# A nanobody at the surface of PezA

Our target is PezA, the antitoxin of a bacterial toxin–antitoxin pair. Its site is mostly helical, with greasy side chains such as methionine, leucine and phenylalanine lying alongside several acidic ones.

The target sequence: MNERLKQLRKELNMKQGDFATALSISQGHLSDIENNRKEVSDRVISICSLKFNVNEEWLRTGNGEMFNPMSEDEELDLYVGRISGGADEFKKNLIKTLCKLSEDEWDVLKKIISEMK

The starting nanobody: QVQLQESGGGLVQAGDSLRLSCAASGRTDNIGAMGWFRQAPGKEREFVAGISRYLGITHYADFVKGRFTISRDNVKNTVYLQMNSLKPEDTAVYYCAAAYFLPGLRREEGIAYWGQGTQVTVSS

This is the structural model for those sequences.
Amino acid sequence: MNERLKQLRKELNMKQGDFATALSISQGHLSDIENNRKEVSDRVISICSLKFNVNEEWLRTGNGEMFNPMSEDEELDLYVGRISGGADEFKKNLIKTLCKLSEDEWDVLKKIISEMK
Amino acid sequence: QVQLQESGGGLVQAGDSLRLSCAASGRTDNIGAMGWFRQAPGKEREFVAGISRYLGITHYADFVKGRFTISRDNVKNTVYLQMNSLKPEDTAVYYCAAAYFLPGLRREEGIAYWGQGTQVTVSS
């Protein structure tokens, strides 16, 4: 469970201090959880579900997906936000390039991809 | 810490329009969605409208019925609620709300930050 909470924070692209604030705990308390010195409380699990749409079963046991189902548009907005707010310049540049492609360039890209193994 | 500042409330007559604004300031980098709740006297606070930060995906409560429109200015970190065809039952305190992602606006417990509220009064 503790490792999955850290995995969640990394997936959300949140600094430890900001994530601790969202969970209404101190950064020191979150650090203790992430280093297996303290347990994850039921209150913290509930906040993860309510504020971040986390699947509680996944957080508790590792079973299922990290997040509860959301619409494709909501999911796309989330992933765009992670890339836009992150430090990976390759991913940012890839997204910008794809958004700038013409329909003809998209057709070429689709043909290339269909020929890949 | 994030601060949300509402403006644009006031007293109007039935059938009038108002535009509410909410400016977000402070550490807004984790805010993924913003929106509006309202609370009429003696009632629970209820969701009105929400908009996602990046793709501008909008959700509206059923009672809106196309009368209200939410929009955002990403440069100013500001969301707007255009309220048209106002009715006396729209009288409430309107609260700006911010969440880490759009589904978090579905109910109060998913809200990360609240504004102080702005009064909208619609007389018959």

Every structure and every effect of a mutation here is computed, and none is measured. Numbering runs sequentially along each chain, rather than following an antibody scheme.

At the outset, the binder's CDR1 loop holds target Asp18 through Arg27 and Asn30. CDR2 lies along the target helix carrying Asp73, Glu74 and Asp77. CDR3 covers target Leu50 through Asn53, and its Arg106 forms a salt bridge with target Glu74. Each step alters the best design so far, which we call the parent sequence.

## CDR3 around target Phe52

G104P, when placed in the starting sequence, favorably shifts predicted binding. The binder's Gly104 only grazes target Leu50, whereas proline packs against target Lys51, Phe52 and Asn53. Its ring supplies nonpolar surface and restricts the backbone, and either could help. We carry it forward.

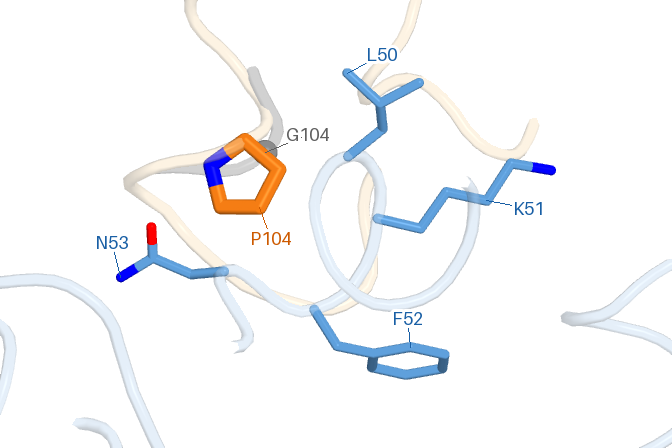
G104P beside target Leu50, Lys51, Phe52 and Asn53, with the old side chain in gray, the new one in orange and target residues in blue. These views use one predicted model apiece and draw its polar contacts as dashes; only those that persist from model to model count as bonds in the text.

With F101I in place, predicted binding rises. In CDR3, the binder's Phe101 touches target Leu12, Phe52 and Leu78, while isoleucine keeps only Phe52. But binder Tyr100 now reaches target Met14, Leu102 reaches target Glu74, and Pro104 reaches target Leu50. Perhaps the smaller side chain lets its neighbors settle. F101I joins the parent sequence.

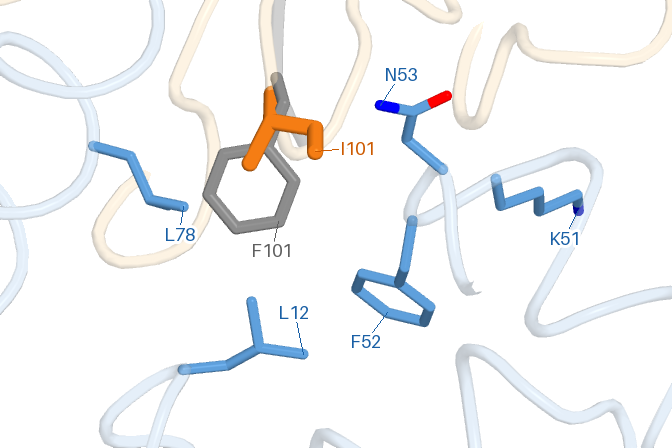
F101I among target Leu12, Phe52 and Leu78.

The P104E variant looks, in the prediction, like a worse binder than the parent sequence. Glutamate keeps most of proline's partners and hydrogen-bonds to the backbone of target Asn53, but loses target Phe52. The new bond probably cannot repay the loss of a rigid, nonpolar ring, so proline stays.

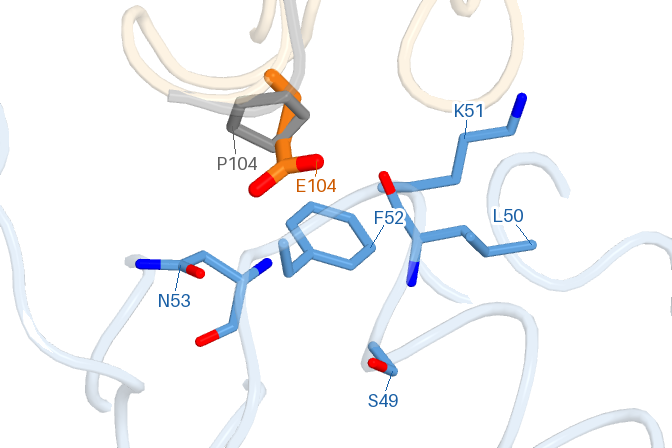
P104E against the target stretch from Ser49 to Asn53.

## CDR2 and the loops on either side

I57L leaves predicted binding about where it was. The binder's Ile57, in CDR2, rests on target Asp73, and leucine adds target Glu74, while binder Ser52 and His59 each lose some packing. It looks like an even trade between similar side chains, and the parent sequence stands.

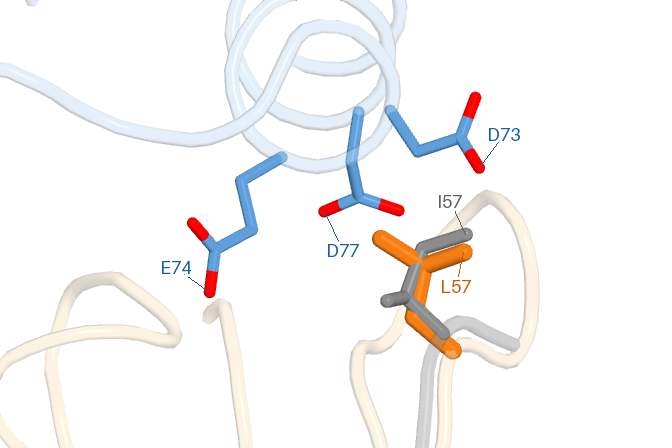
I57L near target Asp73, Glu74 and Asp77.

With Y54A+L55Y+Y100L in place, predicted binding falls sharply. In the parent sequence, binder Tyr54 and Leu55 cover the target helix around Asp77, and Tyr100 spans target Met14, Ala22, Lys51 and Phe52. The variant cannot be placed reliably, so we have no new contacts to read. Removing two aromatic rings may be costly, but we cannot assign the blame.

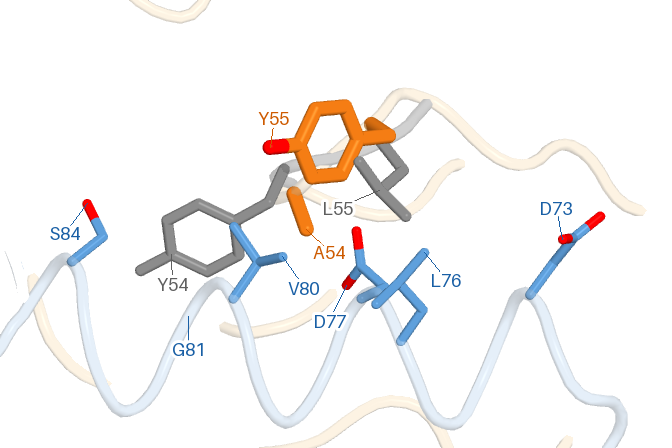
L55Y and Y54A near target Leu76, Asp77, Val80 and Gly81, with the variant laid onto the earlier design's pose.

The G32S+L55F+I101R variant is predicted to be a worse binder than the parent sequence. In CDR1, Ser32 finds no steady partner where glycine brushed target Asp77. Binder Phe55 trades target Leu76 for Val80, and its neighbor Tyr54 loses a backbone hydrogen bond to target Asp77. Binder Arg101 only skims target Phe52, where isoleucine packs. A charge may suit that greasy spot poorly, though all three mutations are suspects.

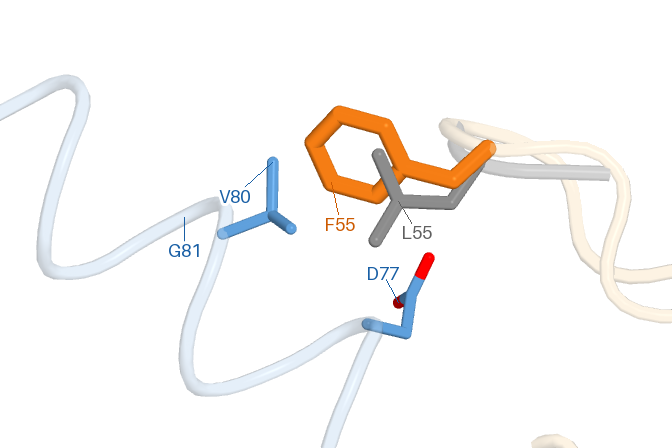
L55F near target Asp77, Val80 and Gly81, with the old binder laid onto the new pose.

N30L+H59K+P104D shifts predicted binding very unfavorably. Binder Leu30 cannot make asparagine's hydrogen bond to target Asp18, and it leaves target Met14. Binder Lys59 touches target Glu74 without histidine's hydrogen bond. Binder Asp104 bonds to the backbone of target Phe52 and Asn53 but gives up Leu50. The loss could come from any of these, though it echoes the other acid we tried at 104.

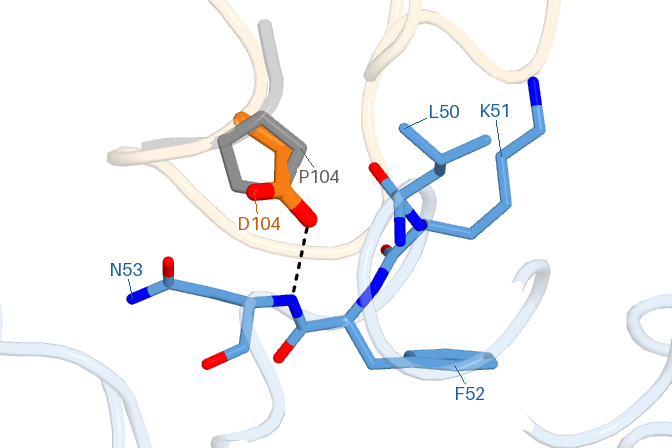
P104D beside target Leu50, Lys51, Phe52 and Asn53.

## The CDR3 and CDR1 faces

With Y100H in place, predicted binding falls. At this CDR3 position, histidine keeps target Ala22 and Phe52 but no longer reaches target Met14 or Lys51. The smaller, more polar ring appears to cover less of the patch, so we keep tyrosine.

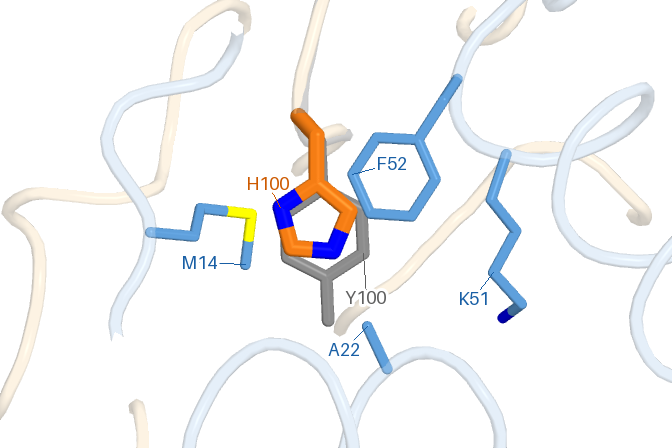
Y100H among target Met14, Ala22, Lys51 and Phe52.

The Y100R+P104V+G110Y variant looks like a far worse binder in the prediction. It replaces the binder's Tyr100 and Pro104, both well packed, and adds a large ring where Gly110 just brushes target Leu50 and Lys51. No dependable binding pose emerges, so contacts cannot tell us which mutation matters.

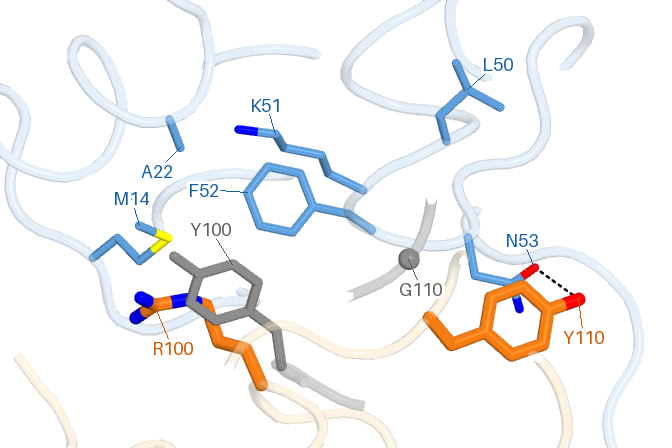
Y100R and G110Y near target Met14, Ala22 and Leu50 through Asn53.

G32Y, placed in the parent sequence, unfavorably shifts predicted binding. The new CDR1 tyrosine reaches target Gly81, and binder Tyr54 picks up target Ser84, but binder Ser52 and Tyr54 both stop packing against target Asp77. The added bulk may nudge CDR2 from its seat. Glycine stays.

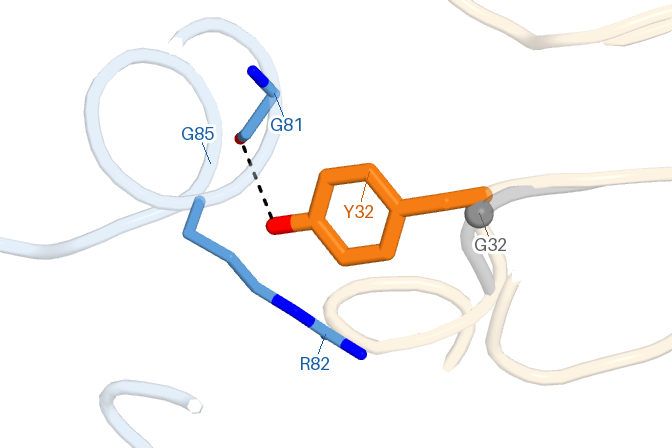
G32Y near target Gly81, Arg82 and Gly85.

## The helix from target Asp73 to Gly81

With I57L+L102Y+E108P in place, predicted binding rises. Binder Leu57 again adds target Glu74 to its contact with Asp73. In CDR3, Tyr102 packs against target Glu74 as leucine did, and position 108 has no steady target contact before or after. Binder His59 actually loses its hold on target Glu74, so the contacts do not explain the gain.

Since I57L alone is neutral, the benefit presumably involves one or both CDR3 mutations, perhaps through a broader ring or a stiffer loop. All three enter the parent sequence.

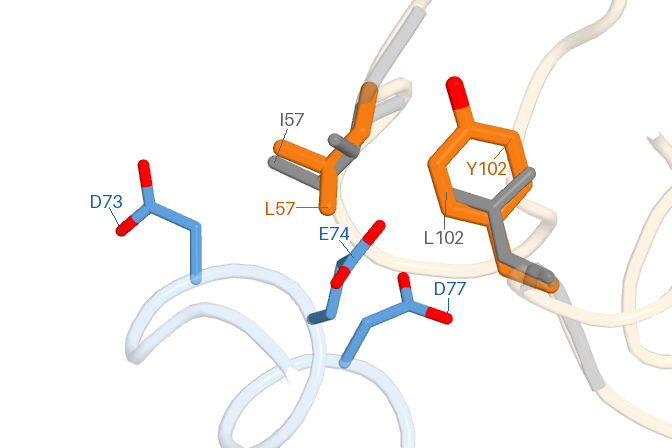
I57L and L102Y near target Asp73, Glu74 and Asp77.

The Y54F variant is predicted to be neither a better nor a worse binder than the parent sequence. Like the binder's tyrosine, phenylalanine lies against target Asp77, Val80 and Gly81 and keeps the backbone hydrogen bond to Asp77. The hydroxyl seems dispensable, but with nothing gained we retain Tyr54.

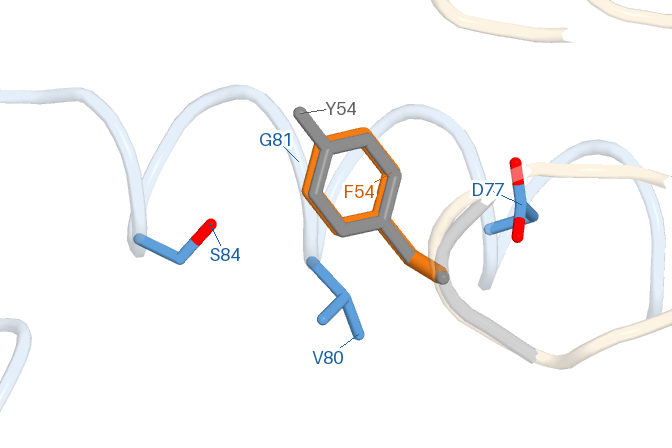
Y54F against target Asp77, Val80, Gly81 and Ser84.

## CDR3 along target Leu50 to Asn53

E109I shifts predicted binding unfavorably. The binder's glutamate and its replacement both pack against target Leu50, and binder Ile101 and Pro103 even gain target Asn53. The contacts offer no explanation, but evidently a greasy neighbor does not always call for a greasy partner. We keep Glu109.

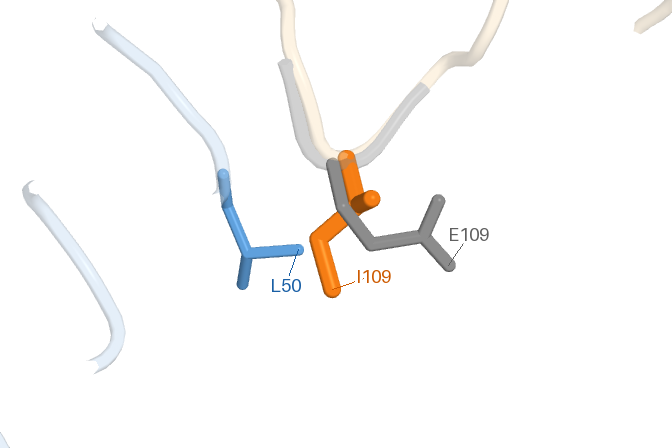
E109I beside target Leu50.

With P103T in place, predicted binding drops steeply. The binder's Pro103 only grazes target Asn53, Met70 and Glu74, while threonine packs against target Lys51 and Asn53 and hydrogen-bonds to their backbone. Yet the whole pose shifts: binder Asn30 loses target Met14 and Asp18, and binder Leu57 loses target Glu74. Proline probably matters here for the shape it gives CDR3, and it stays.

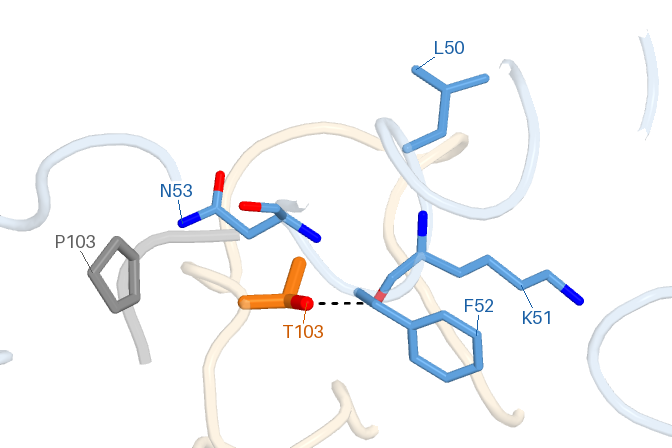
P103T near target Leu50 through Asn53, with the old binder laid onto the new pose.

The L55A+I101D+P103T variant looks, by prediction, like a far worse binder than the parent sequence, and its placement is uncertain. It trims the binder side chain lying on target Leu76 and Asp77, and puts a charge where isoleucine meets target Phe52 and Leu78. Both could hurt, but P103T alone already brings a large loss.

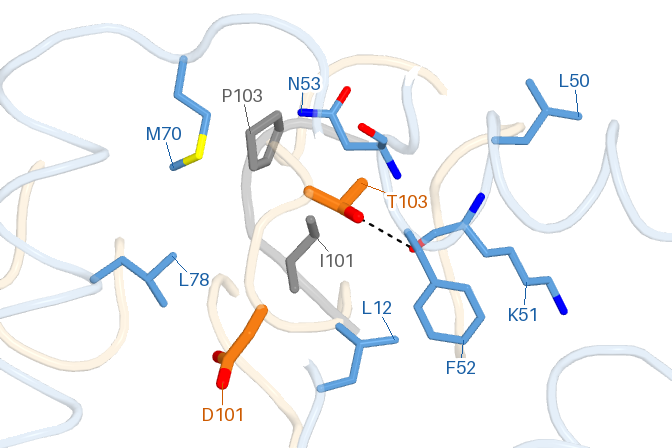
I101D and P103T near target Leu12, Phe52, Asn53 and Leu78.

## What PezA asks of a binder

The best design carries I57L+F101I+L102Y+G104P+E108P. It is predicted to bind far better than the start, with moderate confidence in the modelled interface.

Its sequence: QVQLQESGGGLVQAGDSLRLSCAASGRTDNIGAMGWFRQAPGKEREFVAGISRYLGLTHYADFVKGRFTISRDNVKNTVYLQMNSLKPEDTAVYYCAAAYIYPPLRRPEGIAYWGQGTQVTVSS

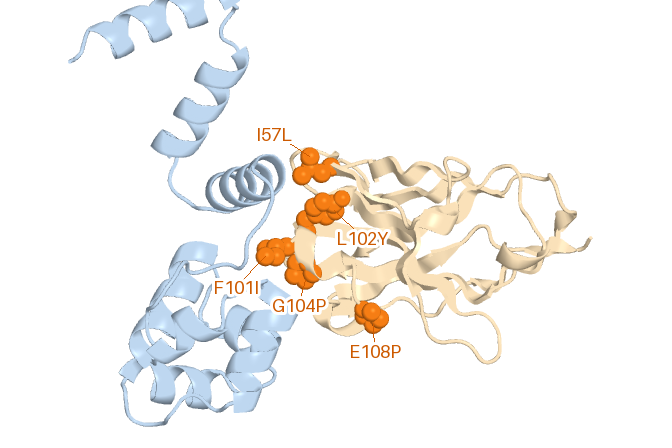
The final complex, with the target in pale blue, the binder in pale orange and side chains that differ from the start as orange spheres.

The predictions favor nonpolar cover around target Phe52, supplied by the binder's Tyr100, Ile101 and Pro104, with Pro103 apparently shaping the loop. Along the target helix bearing Asp77, they accept tyrosine or phenylalanine at binder position 54 and leucine or isoleucine at 57, with Leu55 retained between them. Tyr102 and Pro108 are supported only as part of their combination.

The favored design also keeps its polar partners for the target's acids: binder Arg27 and Asn30 for Asp18, Ser52 for Asp77, and Arg106 for Glu74.

The predictions argue against histidine at binder position 100, an acid at 104, bulk at 32 and isoleucine at 109. Charges at 101 are doubtful, though tested only in combination. Above all, they discourage giving up Pro103 or Pro104 for the sake of a new hydrogen bond.